Client: What is the target, and where does the binder sit?

Consultant: It is a lysozyme from Pseudomonadota. The site is a largely nonpolar helical surface with neighboring loops and a charged edge. All structures and binding outcomes here are computer predictions, not measurements.

Client: The target sequence is: MRHIDTIIIHGAHTPPGMDIGVAEMRPWHTDPPPEGRGWDDIGYNYVIRRSGKTEPGRDLDRDGDVDEEIGAHAYGHNAQSIGICLVGGRAEDADRPDFNYTAAQMLALTVLVEHLRRRFPTIRRVIGHRDVNPGKACPCFDVGAFFAGMPEAATFQGGGA

The starting minibinder, with 63 residues, is: METYEEKFEKYLKKNLEKLLEMVKGDSEEEREKDIKEMVEYLKENDKDYLIDYLYEKAKEIWY

Co-folded model of the target and the binder:
């Protein structure tokens, strides 16, 4: 079992009219360059669709346990983090960051983060991609403020959310 | 004495209010779609007990 200390929240940088999930995003990462990235699998551990449906992502050993998969979502931070991607985060009519996730997505994110913090009591923080990559707006909201006040697991003493 | 599950349920209700303020749709149609999607999520994830609270808070915050 790998040591996980962080959950990192991402946006897909897709317009709100683009209702996609893992099946549509996986080729973006696995197709050969220049169309894709040439990776072995999708980089995220989870993807949350516009509807709020939470889909498992990267699963190289095909055991169904994506939480143990080391993702490809945050350079320098992948080994000890879980990456969750919210579909959305781009303006409909421009290549511009925009907070436009659905209420169902934000609800599903909350439930997933709570589940992961209970499974991995070593998780100390829940942050956005922009918190570890200063040039980015992703995921276009203050993740720490959103999760403030989430109850702590019995073995977890600090506020990661 | 309050269990962890009771604490999380209280948190989830507060978080629901927060997210309703963050994602309030500009049109009635957008708000109705958002409510429908949240209700479907709650049903599919064994959180049916929050549906009445969701309707109450959406009525209060969005209308």
């Amino acid at each position: 079992m790998r040591h996980i200390d962080t959950i990192i929240i991402h946006g897909a940088h897709t317009p709100p009219g683009m209702d996609i999930g893992v099946a549509e995003m996986r080729p973006w990462h696995t197709d050969p360059p220049p169309e894709g990235r040439g990776w072995d699998d999708i980089g995220y551990n989870y993807v949350i669709r516009r509807s709020g449906k939470t889909e498992p992502g990267r699963d190289l050993d095909r055991d169904g346990d994506v939480d143990e998969e080391i993702g490809a979502h945050a350079y320098g931070h992948n080994a000890q983090s879980i990456g969750i991607c919210l579909v959305g985060g781009r303006a409909e009519d421009a290549d511009r960051p925009d907070f436009n996730y659905t209420a169902a997505q934000m609800l599903a994110l909350t439930v997933l983060v709570e589940h992961l913090r209970r499974r991995f009591p070593t998780i100390r923080r829940v942050i956005g991609h922009r918190d570890v990559n200063p040039g980015k707006a992703c995921p276009c909201f203050d993740v720490g403020a959103f999760f403030a006040g989430m109850p702590e697991a019995a073995t977890f003493q600090g506020g990661g959310a | 004495m309050e269990t962890y599950e009771e604490k999380f349920e209280k948190y989830l209700k507060k978080n629901l209010e927060k997210l309703l303020e963050m994602v309030k749709g500009d049109s009635e149609e957008e708000r109705e779609k958002d409510i429908k999607e949240m209700v479907e999520y709650l049903k599919e994830n064994d959180k049916d007990y929050l549906i009445d609270y969701l309707y109450e808070k959406a009525k209060e915050i969005w209308y």

What happens with binder edits leucine 12 to phenylalanine and leucine 19 to glutamine?

Consultant: This mutant is predicted to bind worse. Both positions lie in helix 1. Phe12 settles against target Thr110, which Leu12 only grazes. Gln19 keeps the leucine's contacts with target Met106, Leu107 and Phe146 but loses Ala103. A polar amide probably suits this greasy patch poorly, though either edit could be responsible.

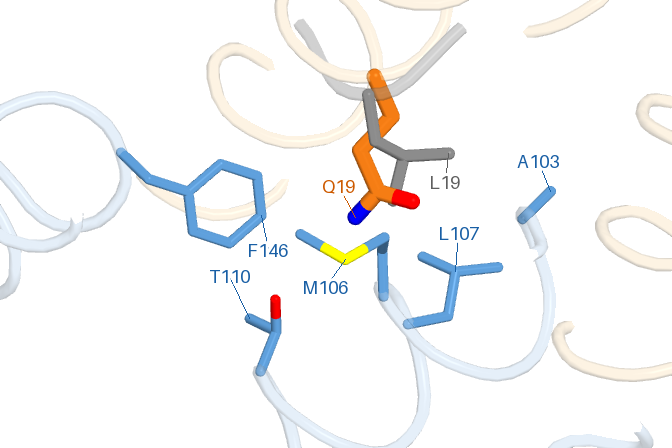
Leucine 19 to glutamine, with the old side chain gray, the new one orange, and target residues including Met106, Leu107 and Phe146 blue. The close-ups each come from a single predicted structure, whose polar contacts are dashed; the discussion ignores those that don't recur across predictions.

Client: Phenylalanine 8 to arginine, with methionine 22 to tyrosine?

Consultant: Computed binding goes down. In helix 1, Arg8 still touches target Glu114 but brings its positive charge near Arg118, a plausible repulsion. Tyr22, like the methionine, meets target Phe99 and Phe146. The pose shifts, and binder Tyr4 loses its hydrogen bond to Glu114.

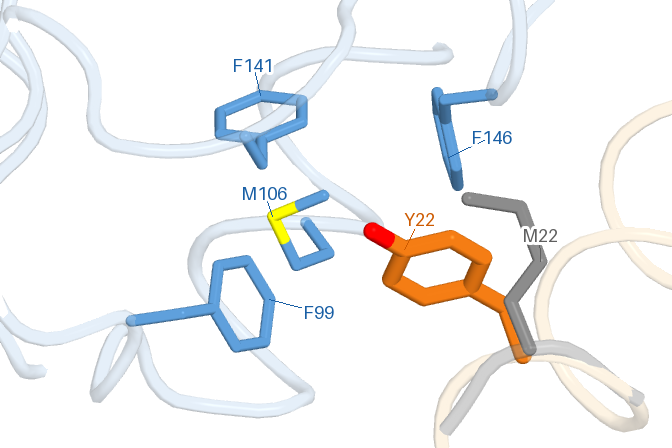
Methionine 22 to tyrosine near target Phe99 and Phe146, with the old binder overlaid on the new pose.

Client: Methionine 38 to arginine?

Consultant: That is predicted to be harmful. In helix 2, the methionine rests on target Ala103 and Ala104; arginine touches Ala103 and Leu107. These nonpolar side chains offer its charge no partner, which may explain the loss.

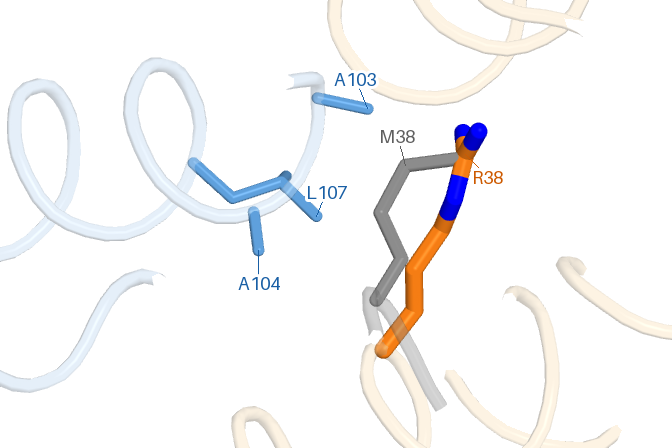
Methionine 38 to arginine beside target Ala103, Ala104 and Leu107.

Client: Phenylalanine 8 to tyrosine, plus leucine 16 to proline?

Consultant: The mutant is predicted to bind far worse, with no reliable placement on the target. In the starting design, Phe8 touches target Glu114 and Leu16 has no consistent contact. Proline probably disrupts helix 1, although the tyrosine cannot be cleared.

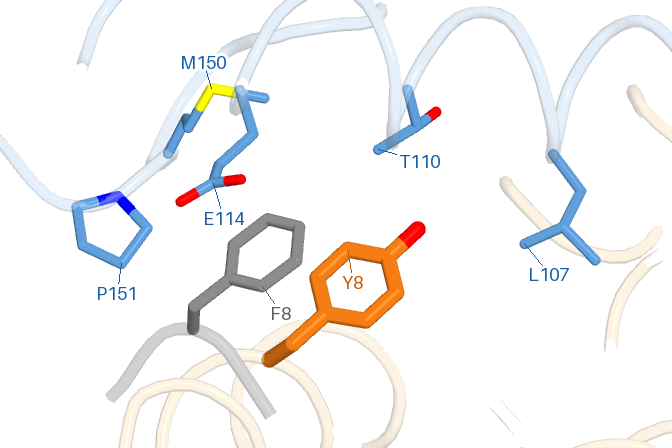
Phenylalanine 8 to tyrosine, overlaid on the earlier pose near target Glu114, Met150 and Pro151.

Client: Tyrosine 4 to lysine?

Consultant: Computed binding is about unchanged. Near the start of helix 1, the tyrosine hydrogen-bonds to target Glu114 and touches Arg118 and Pro151. Lysine contacts Phe156 instead, while binder Lys47 gains a possibly compensating salt bridge with Glu114.

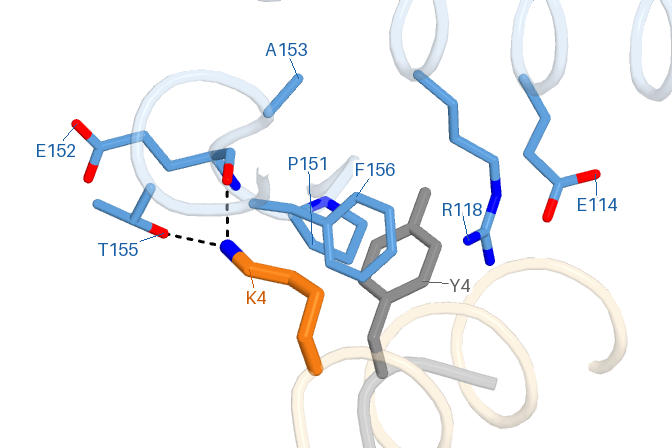
Tyrosine 4 to lysine near target Glu114, Arg118, Pro151 and Phe156.

Client: Tyrosine 11 to tryptophan, with glutamate 37 to leucine?

Consultant: The pair comes out ahead in the prediction and becomes the best design so far. In helix 1, Trp11 retains the target's Gly149, Met150 and Pro151, adds packing against Thr110 and Phe147, and moves a backbone hydrogen bond from Phe147 to Ala148. In helix 2, Leu37 rests against target Ser51, which the glutamate only brushes. More nonpolar contact may help, but neither edit can take sole credit.

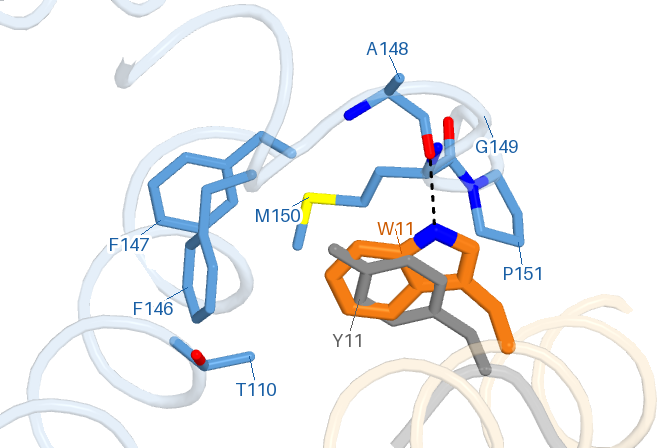
Tyrosine 11 to tryptophan beside target Thr110 and residues Phe146 through Pro151.

Client: Building on that, lysine 7 to glutamate?

Consultant: It is predicted to be harmless, without benefit. This helix 1 position keeps target Pro151 and adds Phe156, so the sign of its charge seems unimportant.

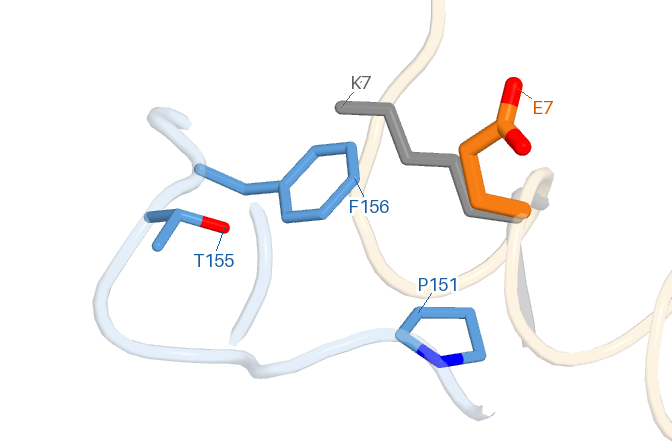
Lysine 7 to glutamate near target Pro151 and Phe156.

Client: And lysine 7 to leucine?

Consultant: Computed binding holds steady. Leucine also adds target Phe156 to Pro151, suggesting that a greasy side chain earns little here. Lys7 stays.

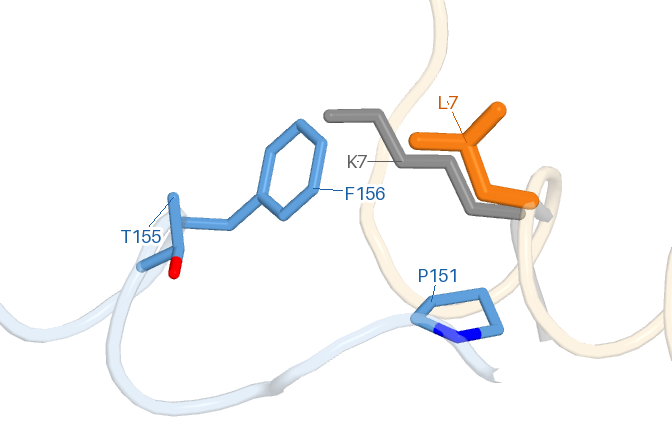
Lysine 7 to leucine near target Pro151 and Phe156.

Client: Phenylalanine 8 to leucine, with leucine 19 to tryptophan?

Consultant: This mutant falls far behind in the prediction. Leu8 preserves contact with target Glu114 and Pro151. Trp19 trades target Ala103 for Thr110, and binder Asn15 loses its hydrogen bonds to Thr110 and the Phe146 backbone. The bulky ring may crowd the interface, though its effect is not isolated.

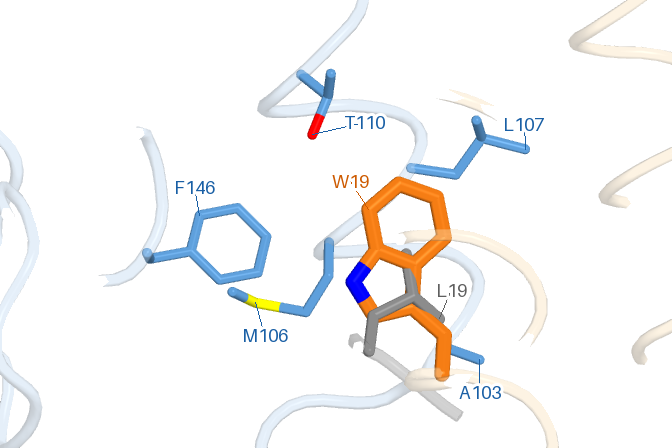
Leucine 19 to tryptophan among target Met106, Leu107, Thr110 and Phe146.

Client: Lysine 18 to histidine, plus valine 23 to alanine?

Consultant: Predicted binding stays about level. Late in helix 1, His18 still touches target Phe146 but lacks the lysine's hydrogen bonds to the Ala145 and Phe146 backbone. The smaller Ala23 loses target Phe99 and Ala103. Those contacts appear dispensable.

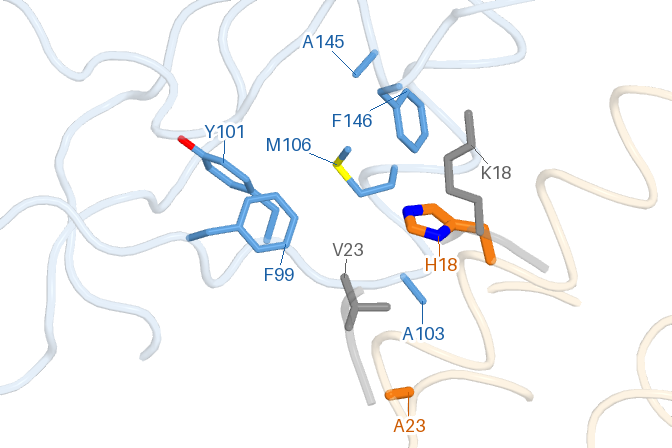
Lysine 18 to histidine and valine 23 to alanine near target Phe99, Ala103, Ala145 and Phe146.

Client: Tyrosine 41 to isoleucine?

Consultant: Computed binding goes up, making this the best design so far. In helix 2, isoleucine keeps target Leu107 and Ala108 and exchanges Val111 for Ala104, while binder Asn45 picks up Val111. A compact nonpolar side chain probably fits this alanine-lined surface more snugly than a long ring.

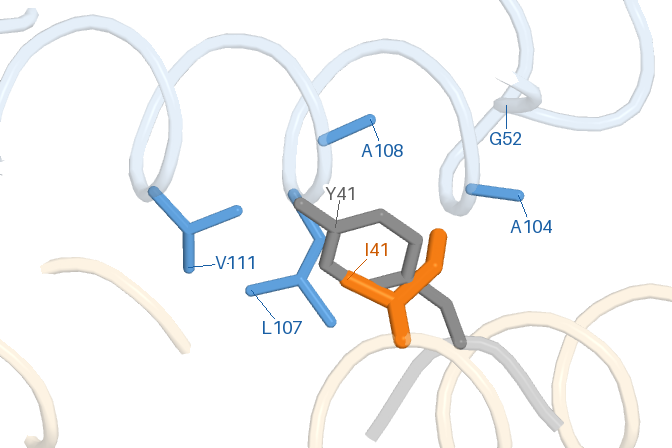
Tyrosine 41 to isoleucine beside target Ala104, Leu107, Ala108 and Val111.

Client: With Ile41 in place, tryptophan 11 to lysine?

Consultant: The edit is predicted to be neutral. Lysine gives up target Thr110, Phe147 and the Ala148 hydrogen bond but still lies along Gly149, Met150 and Pro151. Its hydrocarbon stem may partly replace the ring.

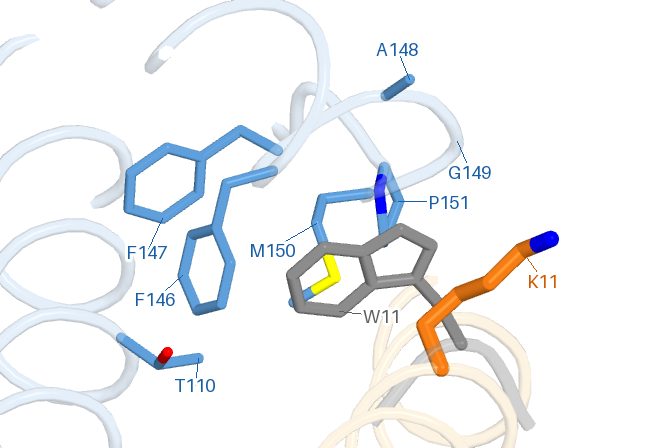
Tryptophan 11 to lysine near target Gly149, Met150 and Pro151.

Client: Tyrosine 4 to histidine?

Consultant: Computed binding hardly moves. Histidine loses the hydrogen bond to target Glu114 and contacts with Arg118, Glu152 and Ala153, retaining only Pro151. The tyrosine's many contacts apparently contribute little.

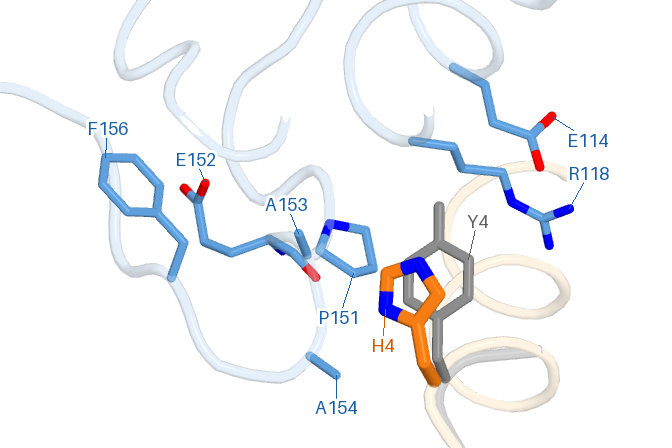
Tyrosine 4 to histidine near target Glu114, Arg118 and Pro151.

Client: Tyrosine 4 to tryptophan?

Consultant: It comes out roughly even in the prediction. Tryptophan keeps target Arg118 and Pro151 and hydrogen-bonds to the Glu152 backbone in place of Glu114. This position seems tolerant, and Tyr4 remains.

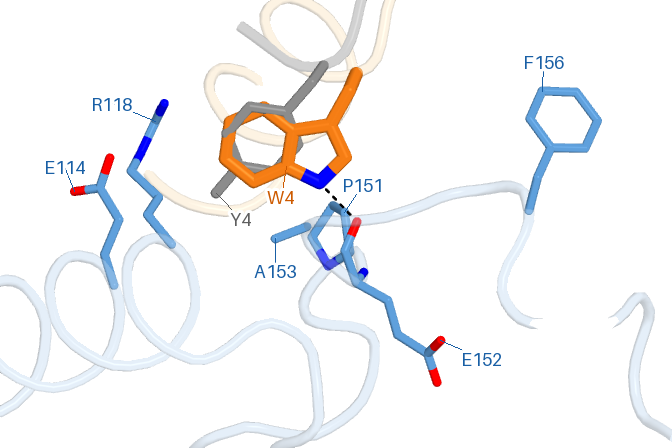
Tyrosine 4 to tryptophan near target Arg118, Pro151 and Glu152.

Client: Glutamate 5 to glutamine?

Consultant: That is predicted to be harmless. The helix 1 salt bridge to target Arg118 fades to a glancing contact; competition from water may limit the bridge's value.

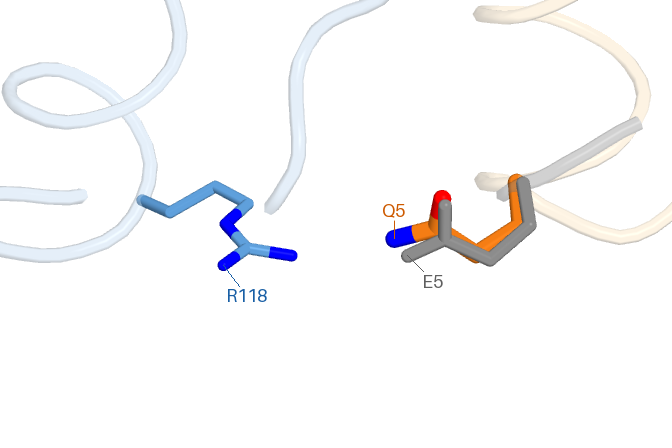
Glutamate 5 to glutamine beside target Arg118.

Client: Aspartate 34 to proline?

Consultant: Predicted binding is much the same. This helix 2 position loses target Ala103, which binder Met22 now reaches. The contacts don't explain why proline is tolerated here.

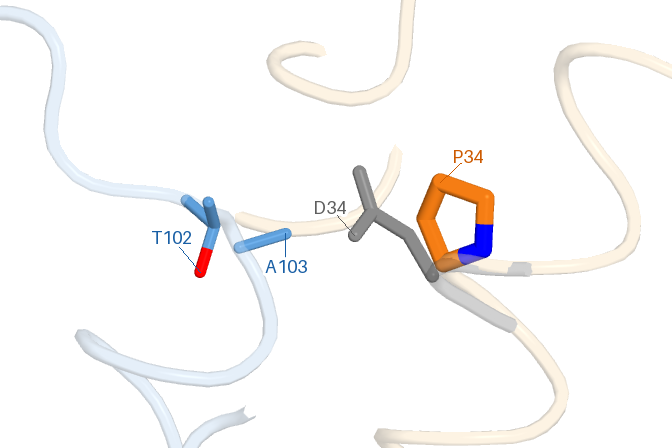
Aspartate 34 to proline near target Thr102 and Ala103.

Client: Glutamate 5 to glycine, with leucine 42 to glutamate?

Consultant: Computed binding goes sharply down. Gly5 loses the salt bridge to target Arg118, and Glu42, in helix 2, loses the leucine's contact with target Leu107. Since glutamine 5 drops that bridge harmlessly, the charge at 42 is the likelier cause, though glycine could also loosen helix 1.

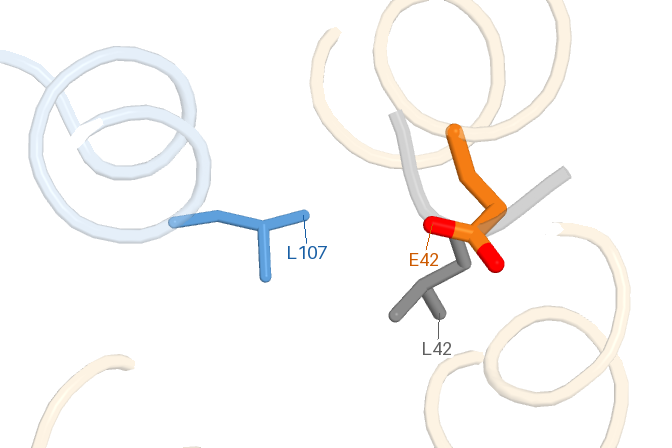
Leucine 42 to glutamate beside target Leu107.

Client: Tryptophan 11 to phenylalanine?

Consultant: This mutant is predicted to bind better and is now the best design so far. Phenylalanine keeps target Phe147, Gly149, Met150 and Pro151 while giving up Thr110 and the Ala148 hydrogen bond. Binder Leu16 reaches target Leu107, and Met22 reaches Ala103. Lysine 11 brings those two gains as well, so the advantage may lie in how a compact nonpolar ring fits this loop.

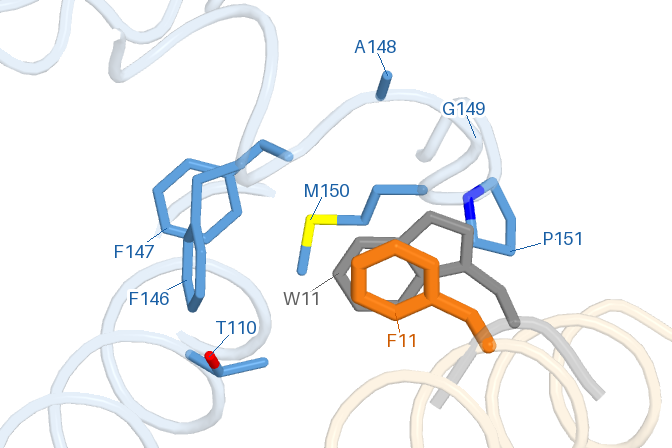
Tryptophan 11 to phenylalanine beside target Phe147, Gly149, Met150 and Pro151.

Client: Glutamate 28 to lysine?

Consultant: Computed binding shows no real change. Neither side chain at this helix 2 position makes lasting contact with the target, so Glu28 stays.

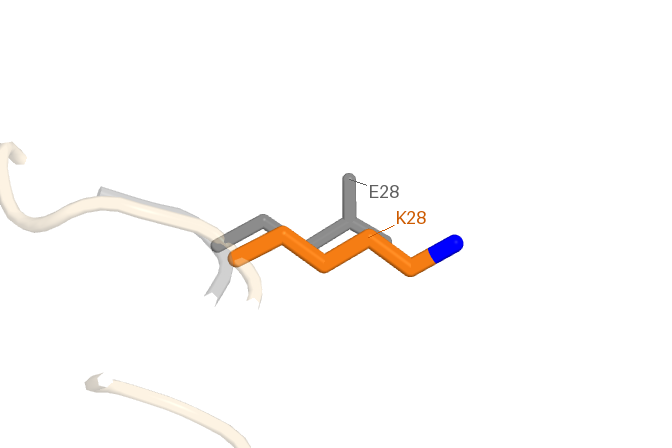
Glutamate 28 to lysine, with no target residue close enough to draw.

Client: Which design is best overall?

Consultant: The one carrying tyrosine 11 to phenylalanine, glutamate 37 to leucine and tyrosine 41 to isoleucine. It is predicted to bind far better than the start, with a confidently modelled interface. Its sequence is: METYEEKFEKFLKKNLEKLLEMVKGDSEEEREKDIKLMVEILKENDKDYLIDYLYEKAKEIWY

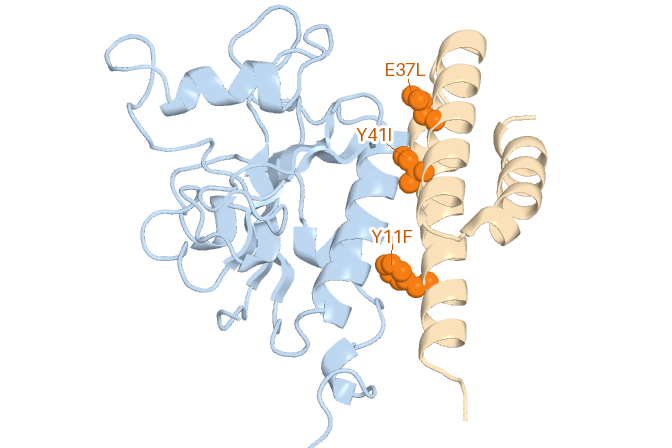
The final complex, with the target pale blue, the binder pale orange and side chains that differ from the start as orange spheres.

Client: So what does this target want from a binder?

Consultant: The predictions favor moderately sized nonpolar side chains around target Ala103, Ala104 and Leu107, supplied by binder Leu19, Met38, Ile41 and Leu42, with Leu37 alongside. They favor phenylalanine at binder position 11, against the target loop from Phe147 to Pro151. Binder Phe8 and the hydrogen bond from Asn15 to target Thr110 seem worth keeping, although neither is tested alone. Binder positions 4 and 7 accept varied chemistry, and the salt bridge from position 5 looks optional.

The predictions disfavor arginine at binder position 38. Less certainly, because these edits come in pairs, they argue against glutamate at 42, a polar or bulky residue at 19, positive charge at 8 near target Arg118, and proline in the middle of helix 1.